Recognition of an exposed strand on a tail fiber protein

An exposed protein strand offers a partner a row of backbone hydrogen bonds, but those bonds look much the same from one strand to the next. Specific recognition must also accommodate the surrounding side chains, whose polar groups give up water when buried. Here a 66-residue minibinder faces this problem on a tail fiber protein.

Target sequence: MASTISAATLTVTITEAITLNGSAQGATNTVTVGSVNEISKRIVTVTHSSESGLLGFLSSDLFSTGYLAGQFTAGDVRYIRITNKDDTNHATLTFRSAGNHEFAVLLDKGHSYVVSCDMSGGVAATMDASASALSISLADLIDITAQANTAAVDLEVFVACV

Starting binder sequence: GEIMRIILYVKYEDEELENWLVVRAKTLEEAFEKADEDLAEFDNVESISYIDENGERYYDENFLKR

Co-folded model of the target and the binder:
């Protein structure tokens, strides 16, 4: 019989502190993610000539065999934070859908990228969201990779699952 | 030849699970060469490998003896 893991609540607070012309212009916003039963926090060293795998969102391994780091049941992921721990170099994050559509964001030195979703399907479903302006049908997110620009970069990858 | 998205498995000395690279290359041999260069600065890589559609694992021979 496996041990029972008690569910927990993740609290995420974002605060901007800035004063312009003597006026405070910042804000604090807090969200909770309930029923969290798994946290993964890893440092992934990302190479500069290839894409390094950060996360996979399939119900099974992306690669039919072996036990890969960073694999999660697609519907269980509710929160992701990726932080570039480097002092100098940026990395490019690539988000890929089941339909092989991709988008990329630059993650500058010291900066974080956050995505969360409490809806059914979790974070994976955020890429499948449609709007009337889209000319193509998107599919669920299936992986995230990163590539450093010049030299290897350490990324902190924080994942919360229900 | 056509550029392919090739996934390579990287085993690090202190980790139980494998990490993975996506290498864009025309052949597996080219993918291993790029991975060799990319990972040359690391002293804790135990192996680099490819697993084909049948589940057969092929090791990068240039790296196994480091």
């Amino acid at each position: 019989m496996a041990s029972t893991i008690s569910a927990a609540t993740l609290t995420v607070t974002i605060t901007e502190a800035i004063t312009l012309n003597g006026s405070a212009q910042g804000a604090t916003n807090t969200v909770t993610v309930g029923s969290v039963n798994e946290i993964s926090k890893r440092i992934v060293t990302v190479t500069h000539s290839s894409e390094s795998g950060l996360l996979g969102f399939l119900s099974s391994d992306l690669f039919s065999t072996g036990y890969l780091a960073g694999q999660f049941t697609a519907g269980d992921v509710r929160y992701i934070r990726i932080t570039n721990k480097d002092d100098t170099n940026h990395a490019t994050l690539t988000f890929r859908s089941a339909g092989n559509h991709e988008f990329a964001v630059l993650l500058d030195k010291g900066h974080s990228y956050v995505v969360s979703c409490d809806m059914s399907g979790g974070v994976a479903a955020t890429m499948d969201a449609s709007a009337s302006a889209l000319s193509i049908s998107l599919a669920d997110l299936i992986d995230i990779t990163a590539q450093a620009n010049t030299a290897a970069v350490d990324l902190e990858v924080f994942v919360a699952c229900v | 030849g056509e550029i392919m998205r090739i996934i390579l498995y990287v085993k690090y000395e202190d980790e139980e699970l494998e990490n993975w690279l996506v290498v864009r290359a025309k052949t597996l041999e080219e993918a291993f060469e790029k991975a060799d260069e990319d990972l040359a600065e690391f002293d804790n890589v135990e192996s680099i490998s490819y697993i084909d559609e049948n589940g057969e694992r092929y090791y990068d021979e240039n790296f196994l003896k480091r």

Every structure and outcome below is a model's prediction, plausible but untested by experiment.

The binder's second strand pairs with target E51 and G53. The preceding loop meets target Y67, L68 and A69, while the first helix lies against target T47, S49 and S50. Each variant is compared with the template, the best design so far, and all mutations are in the binder.

1. W20->N + L21->N alters the pairing strand, where W20 rests on target G53, L55 and L68, and L21 on target S52. The variant scores far below the template, and the model cannot place it reliably. Two small amides probably fail to replace the lost nonpolar surface, though their effects cannot be separated.

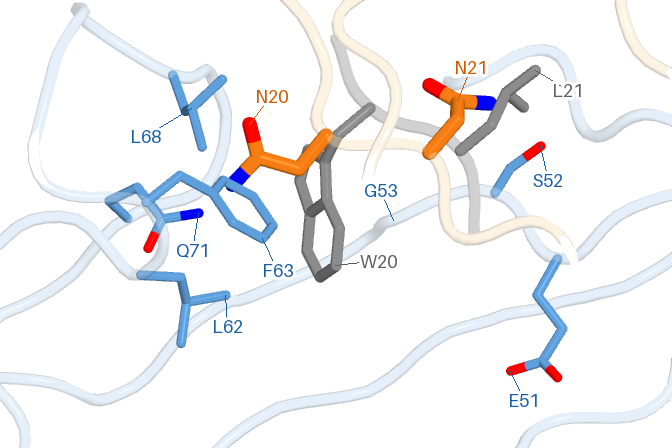
W20->N + L21->N overlaid on the template's pose near target S52, G53 and L68, with old side chains gray, new ones orange and target residues blue. These views use one predicted model apiece and draw its polar contacts as dashes; the text follows the consensus of the predictions, so the two can differ.

2. V22->Y replaces a valine that touches target E51 and pairs with its backbone. This variant ranks far better and becomes the template. Tyrosine keeps those contacts, reaches target T145 and hydrogen-bonds to target R96 and D143. A ring with a polar tip seems to suit this charged patch, outweighing the loss of two salt bridges from binder R5 and R24.

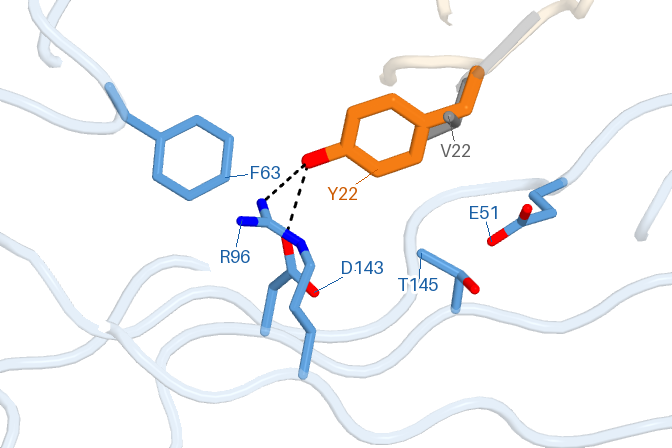
V22->Y beside target E51, R96, D143 and T145.

3. L21->Q changes the leucine lying against target S52. The mutation is predicted to be deleterious and is dropped. Glutamine hydrogen-bonds to target T47, S50 and S52, while binder W20 loses contact with target F63. The new bonds may not repay the cost of stripping water from the amide in this setting.

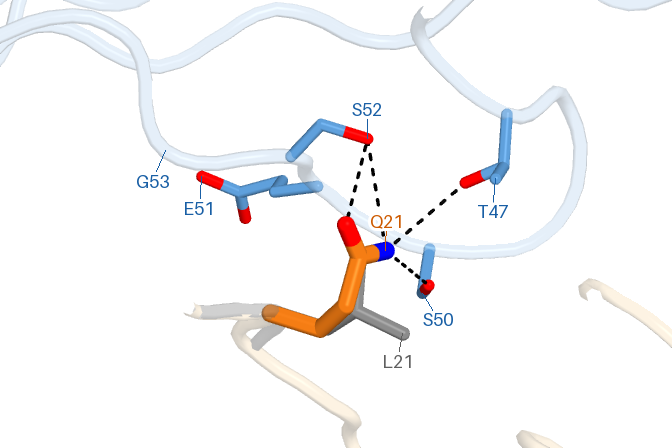
L21->Q among target T47, S50 and S52.

4. E41->M replaces a loop glutamate that only grazes target H48 and A152. The result ranks far worse. Methionine settles against A152, but binder F42 loses that contact, and binder D38 loses its bond to the H48 backbone. The new side chain may unsettle its neighbors at this end of the interface.

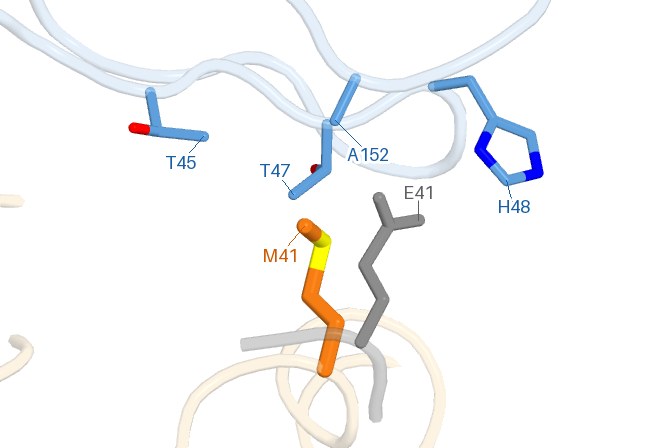
E41->M near target H48 and A152.

5. I7->M + E18->P + L21->Q + F63->Y combines two positions lacking steady target contact, 7 and 63, with E18, which bonds to the backbone of target A69, and L21, which touches target S52. The combination scores above the template, and all four mutations are kept. P18 preserves the backbone bond and may stiffen the loop, M7 brushes target L68, and Y63 makes no lasting contact. Q21 bonds to target T47, S50 and S52, and now also to the E51 backbone. Since glutamine alone was deleterious, either its value depends on context or the other mutations compensate for it.

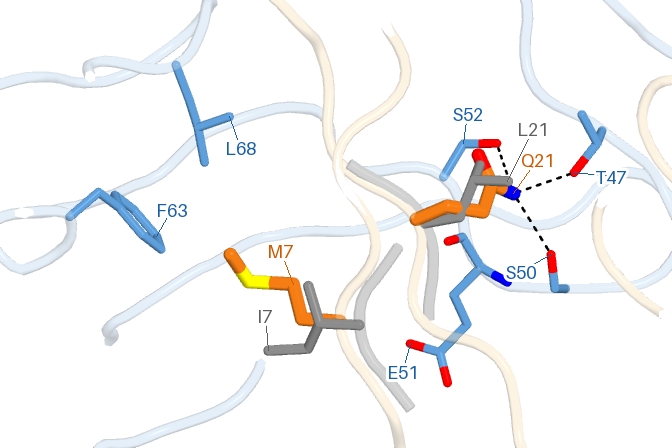
L21->Q and I7->M with target T47, S50, E51, S52 and L68.

6. W20->Y + E41->F + I51->V + R57->Y changes the tryptophan covering target G53, L54, L55 and L68, the glutamate near target A152, and two residues without steady contacts. The set is predicted to be strongly deleterious. Y20 bonds to target D143 and touches target F63 but gives up L54 and L55, while F41 lies against A152. The smaller ring may cover the leucines poorly, although a nonpolar residue at 41 has already fared badly alone.

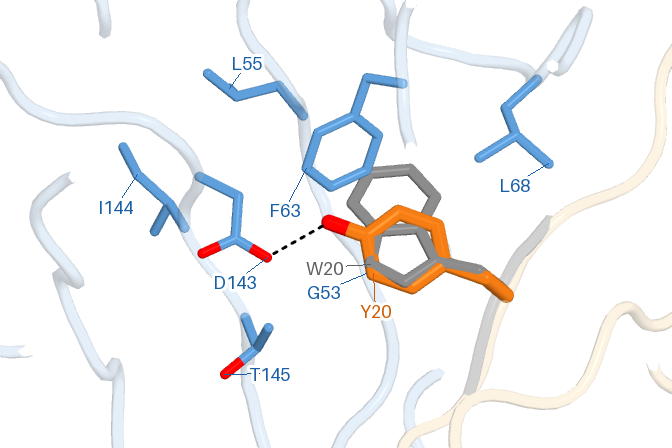
W20->Y near target G53, L55, F63, L68 and D143.

7. F42->Q exchanges a ring that sits on target T45, T47 and A152 for an amide. It scores far below the template. Glutamine makes only glancing contact with the threonines, which suggests that this patch calls for nonpolar packing despite its hydroxyl groups.

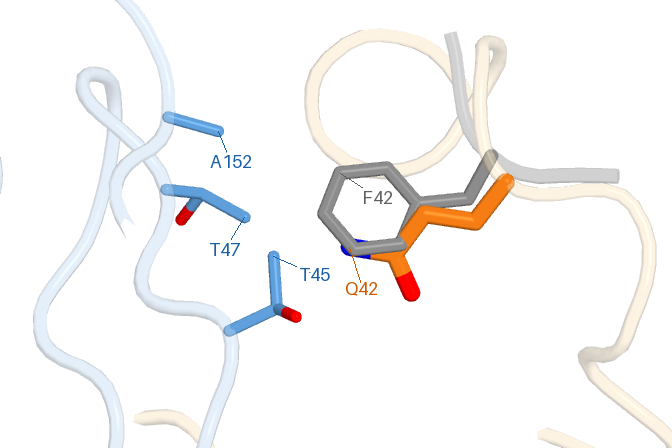
F42->Q beside target T45, T47 and A152.

8. Q21->S + Y22->N + D38->N + G55->H alters three hydrogen-bonding residues and a glycine with no steady contact. Q21 bonds to target T47, S50 and S52, Y22 to target D143, and D38 to the side chains and backbone of the target's T47–S50 loop. The variant ranks far worse, with no dependable bound arrangement. Polarity alone is probably insufficient: serine and asparagine shorten the reach at 21 and 22, and N38 lacks the charge that suits backbone NH groups.

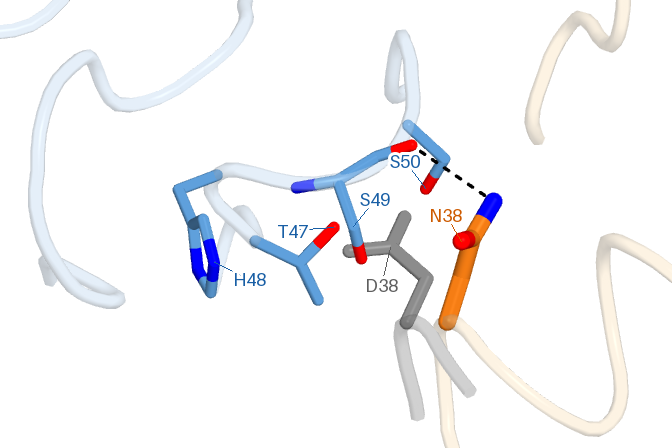
D38->N at target T47, H48, S49 and S50.

9. I51->H changes a third-strand residue with no steady target contact. The mutation is predicted to be neutral, and the template stands. Histidine does not engage the target either, consistent with a position outside the interface.

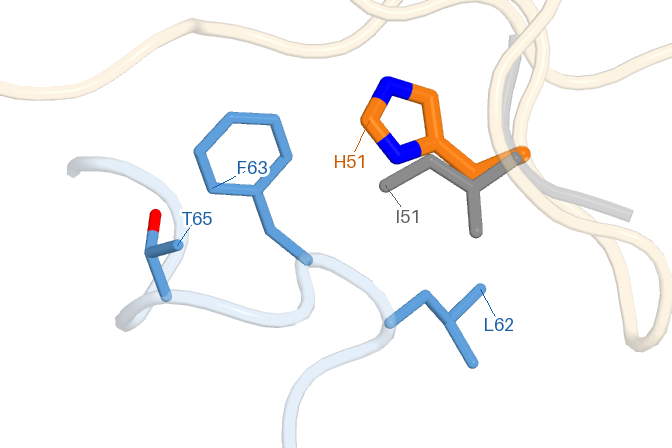
I51->H with target L62, F63 and T65.

10. L17->I swaps the leucine against target Y67, L68 and A69 for its isomer. The variant scores far below the template. Isoleucine touches the same three residues, so local contacts do not explain the drop. Farther away, binder Q21 and D38 each lose a bond to the target backbone, hinting that branching nearer the main chain shifts the binder's seating.

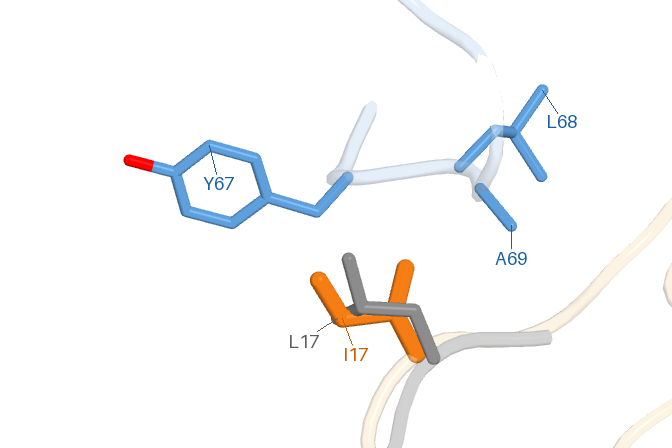
L17->I against target Y67, L68 and A69.

11. R5->T + L17->S + W20->H + Y22->P replaces an arginine salt-bridged to target E102, two residues packed on target L68, and the tyrosine paired with target E51. This set ranks far worse and yields no trustworthy complex. Proline lacks the backbone NH used in strand pairing, and the other replacements shrink their side chains, so several causes are plausible.

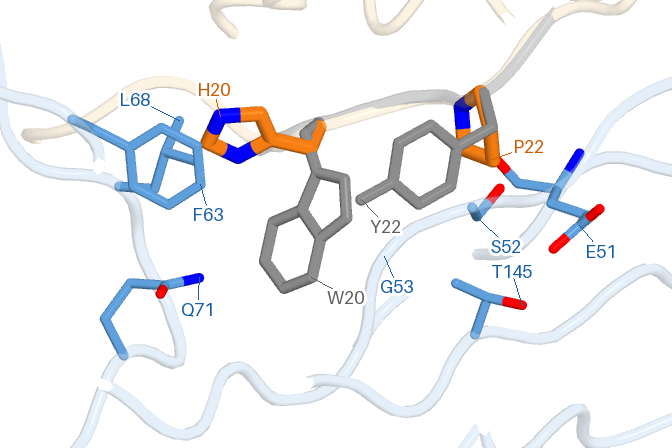
W20->H and Y22->P overlaid on the template's pose near target E51, G53, L68 and T145.

12. M7->I + P18->E + Q21->L + Y22->V restores four starting residues. In the template, M7 and P18 lie by target L68 and A69, while Q21 and Y22 hydrogen-bond around target E51. The reversal is predicted to be strongly deleterious. Strand pairing survives, but the side-chain bonds to target T47, S50, S52 and D143 from positions 21 and 22 disappear. Given variant 2, losing tyrosine probably accounts for part of the drop.

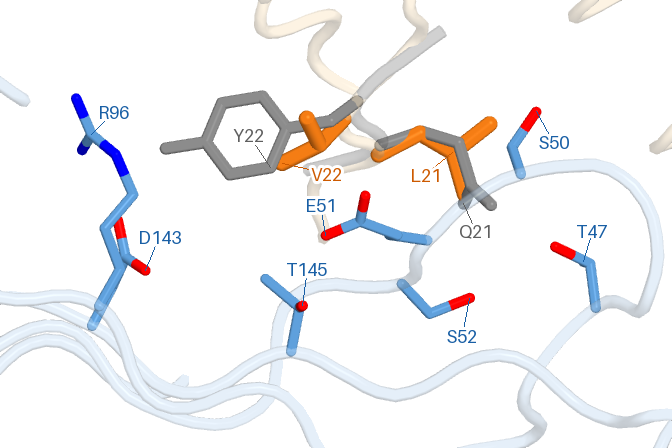
Q21->L and Y22->V with target T47, S50, E51, S52 and D143.

13. N19->W + F42->L replaces an asparagine hydrogen-bonded to target R42 and the ring on target T45, T47 and A152. The pair ranks better and forms the new template. W19 spreads across target R42, V44, G53, L54, A69 and G70, whereas L42 retains only T47. Binder E15 gains a salt bridge to target R42, and binder W20 a hydrogen bond to target D143. The broad indole contact is a likely contributor, but neither mutation is tested alone.

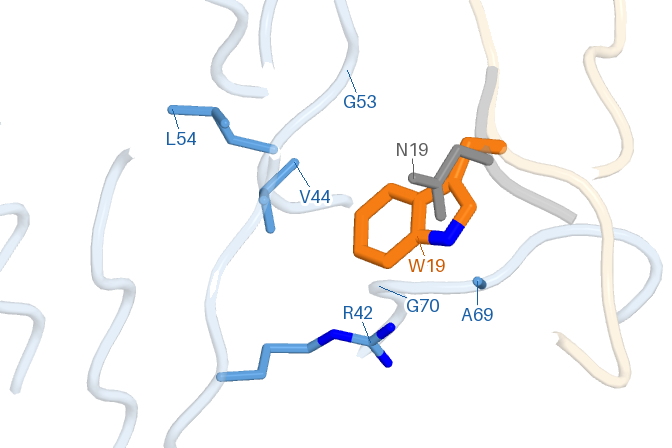
N19->W over target R42, V44, G53, L54, A69 and G70.

14. R5->M removes an arginine that bonds to target N100 and E102 but lies close to the like charge of target R96. The variant scores about level with the template and is not adopted. Methionine keeps only the packing on R96. Lost attraction and relieved repulsion may roughly cancel.

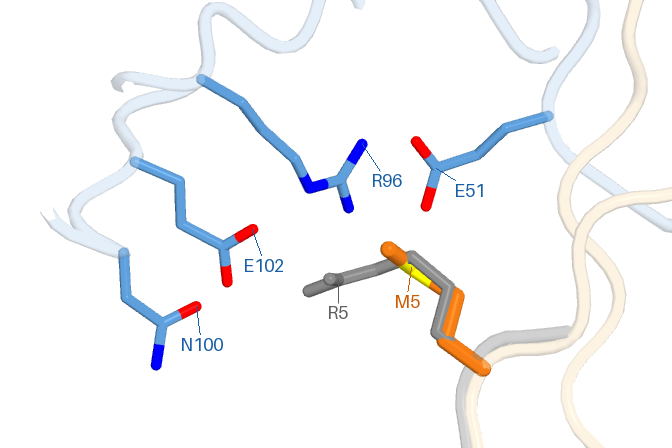
R5->M near target R96, N100 and E102.

15. E15->R + V23->M changes the salt-bridge partner of target R42 and a valine that brushes target S50. The pair scores far below the template, and its placement becomes uncertain. Setting one arginine near another may be repulsive, though the longer methionine could also interfere.

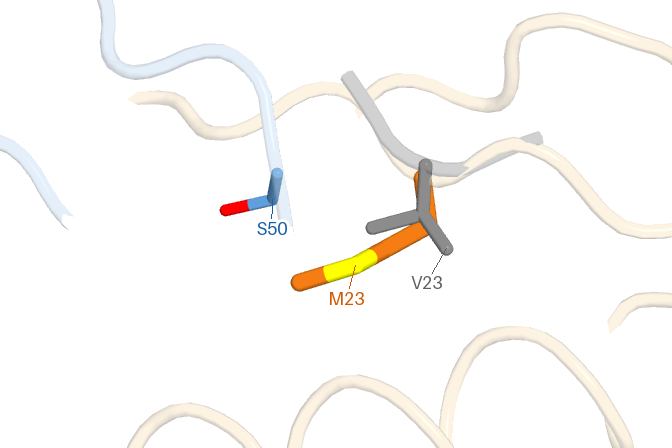
V23->M beside target S50.

16. L17->E + D38->Y replaces the leucine on target L68 and A69 and the aspartate bonded to the target's T47–S50 loop. The variant ranks far worse, with no convincing docked structure. Either mutation could be responsible: one brings charge to a nonpolar contact, and the other puts a bulky ring where a compact carboxylate accepts several hydrogen bonds.

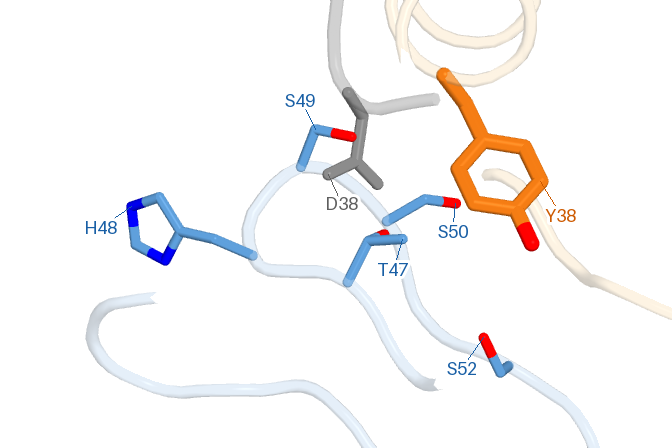
D38->Y at target T47, H48, S49, S50 and S52.

17. M7->E + Y9->A + Y22->F + L42->I alters two residues by target L68, the tyrosine bonded to target D143, and the leucine on target T47. The combination is predicted to be deleterious. E7 and I42 make much the same contacts as their predecessors, but A9 no longer reaches L68. F22 keeps most of its packing while losing D143. The missing ring at 9 and hydroxyl at 22 may both matter.

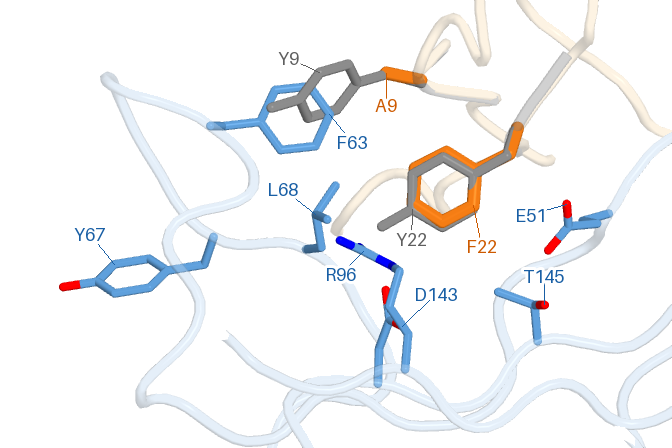
Y22->F and Y9->A with target E51, L68, R96, D143 and T145.

18. E15->K reverses the charge of the glutamate paired with target R42. It scores far below the template. Lysine finds no steady partner on the target. Together with variant 15, this suggests that a positive charge is poorly suited to the neighborhood of R42.

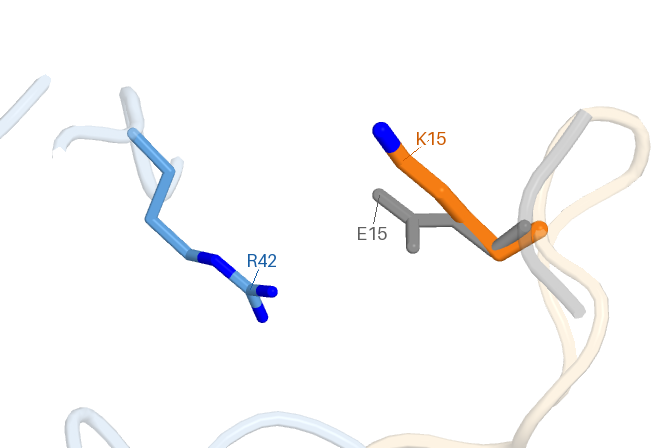
E15->K near target R42.

The best design is variant 13, which ranks far better than the start and has a confidently predicted interface. It carries I7->M + E18->P + N19->W + L21->Q + V22->Y + F42->L + F63->Y.

Final binder sequence: GEIMRIMLYVKYEDEELPWWQYVRAKTLEEAFEKADEDLAELDNVESISYIDENGERYYDENYLKR

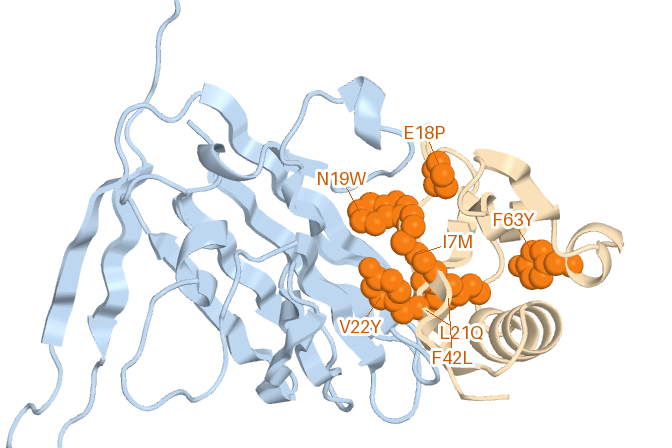
The final complex, with the target pale blue, the binder pale orange and side chains that differ from the start as orange spheres.

The predictions favor a binder strand that pairs with target E51 and G53 and carries large aromatic side chains: W19 over target R42 and V44, W20 on target L54, L55 and L68, and Y22 reaching target D143. The last has the clearest support as a single mutation. Glutamine at 21 fits the target's serines and threonine, but appears in an improved design only alongside other changes.

Around this strand, the predictions favor binder L17 and Y9 against target L68, E15 opposite target R42, D38 at the target's T47–S50 loop, and a nonpolar residue at 42 on target T47. Binder positions 5 and 51 tolerate the substitutions tried. Choices to avoid are a positive charge at 15, isoleucine at 17, nonpolar replacements for E41 and glutamine at 42, along with combinations that shrink the central aromatic residues or interrupt backbone pairing.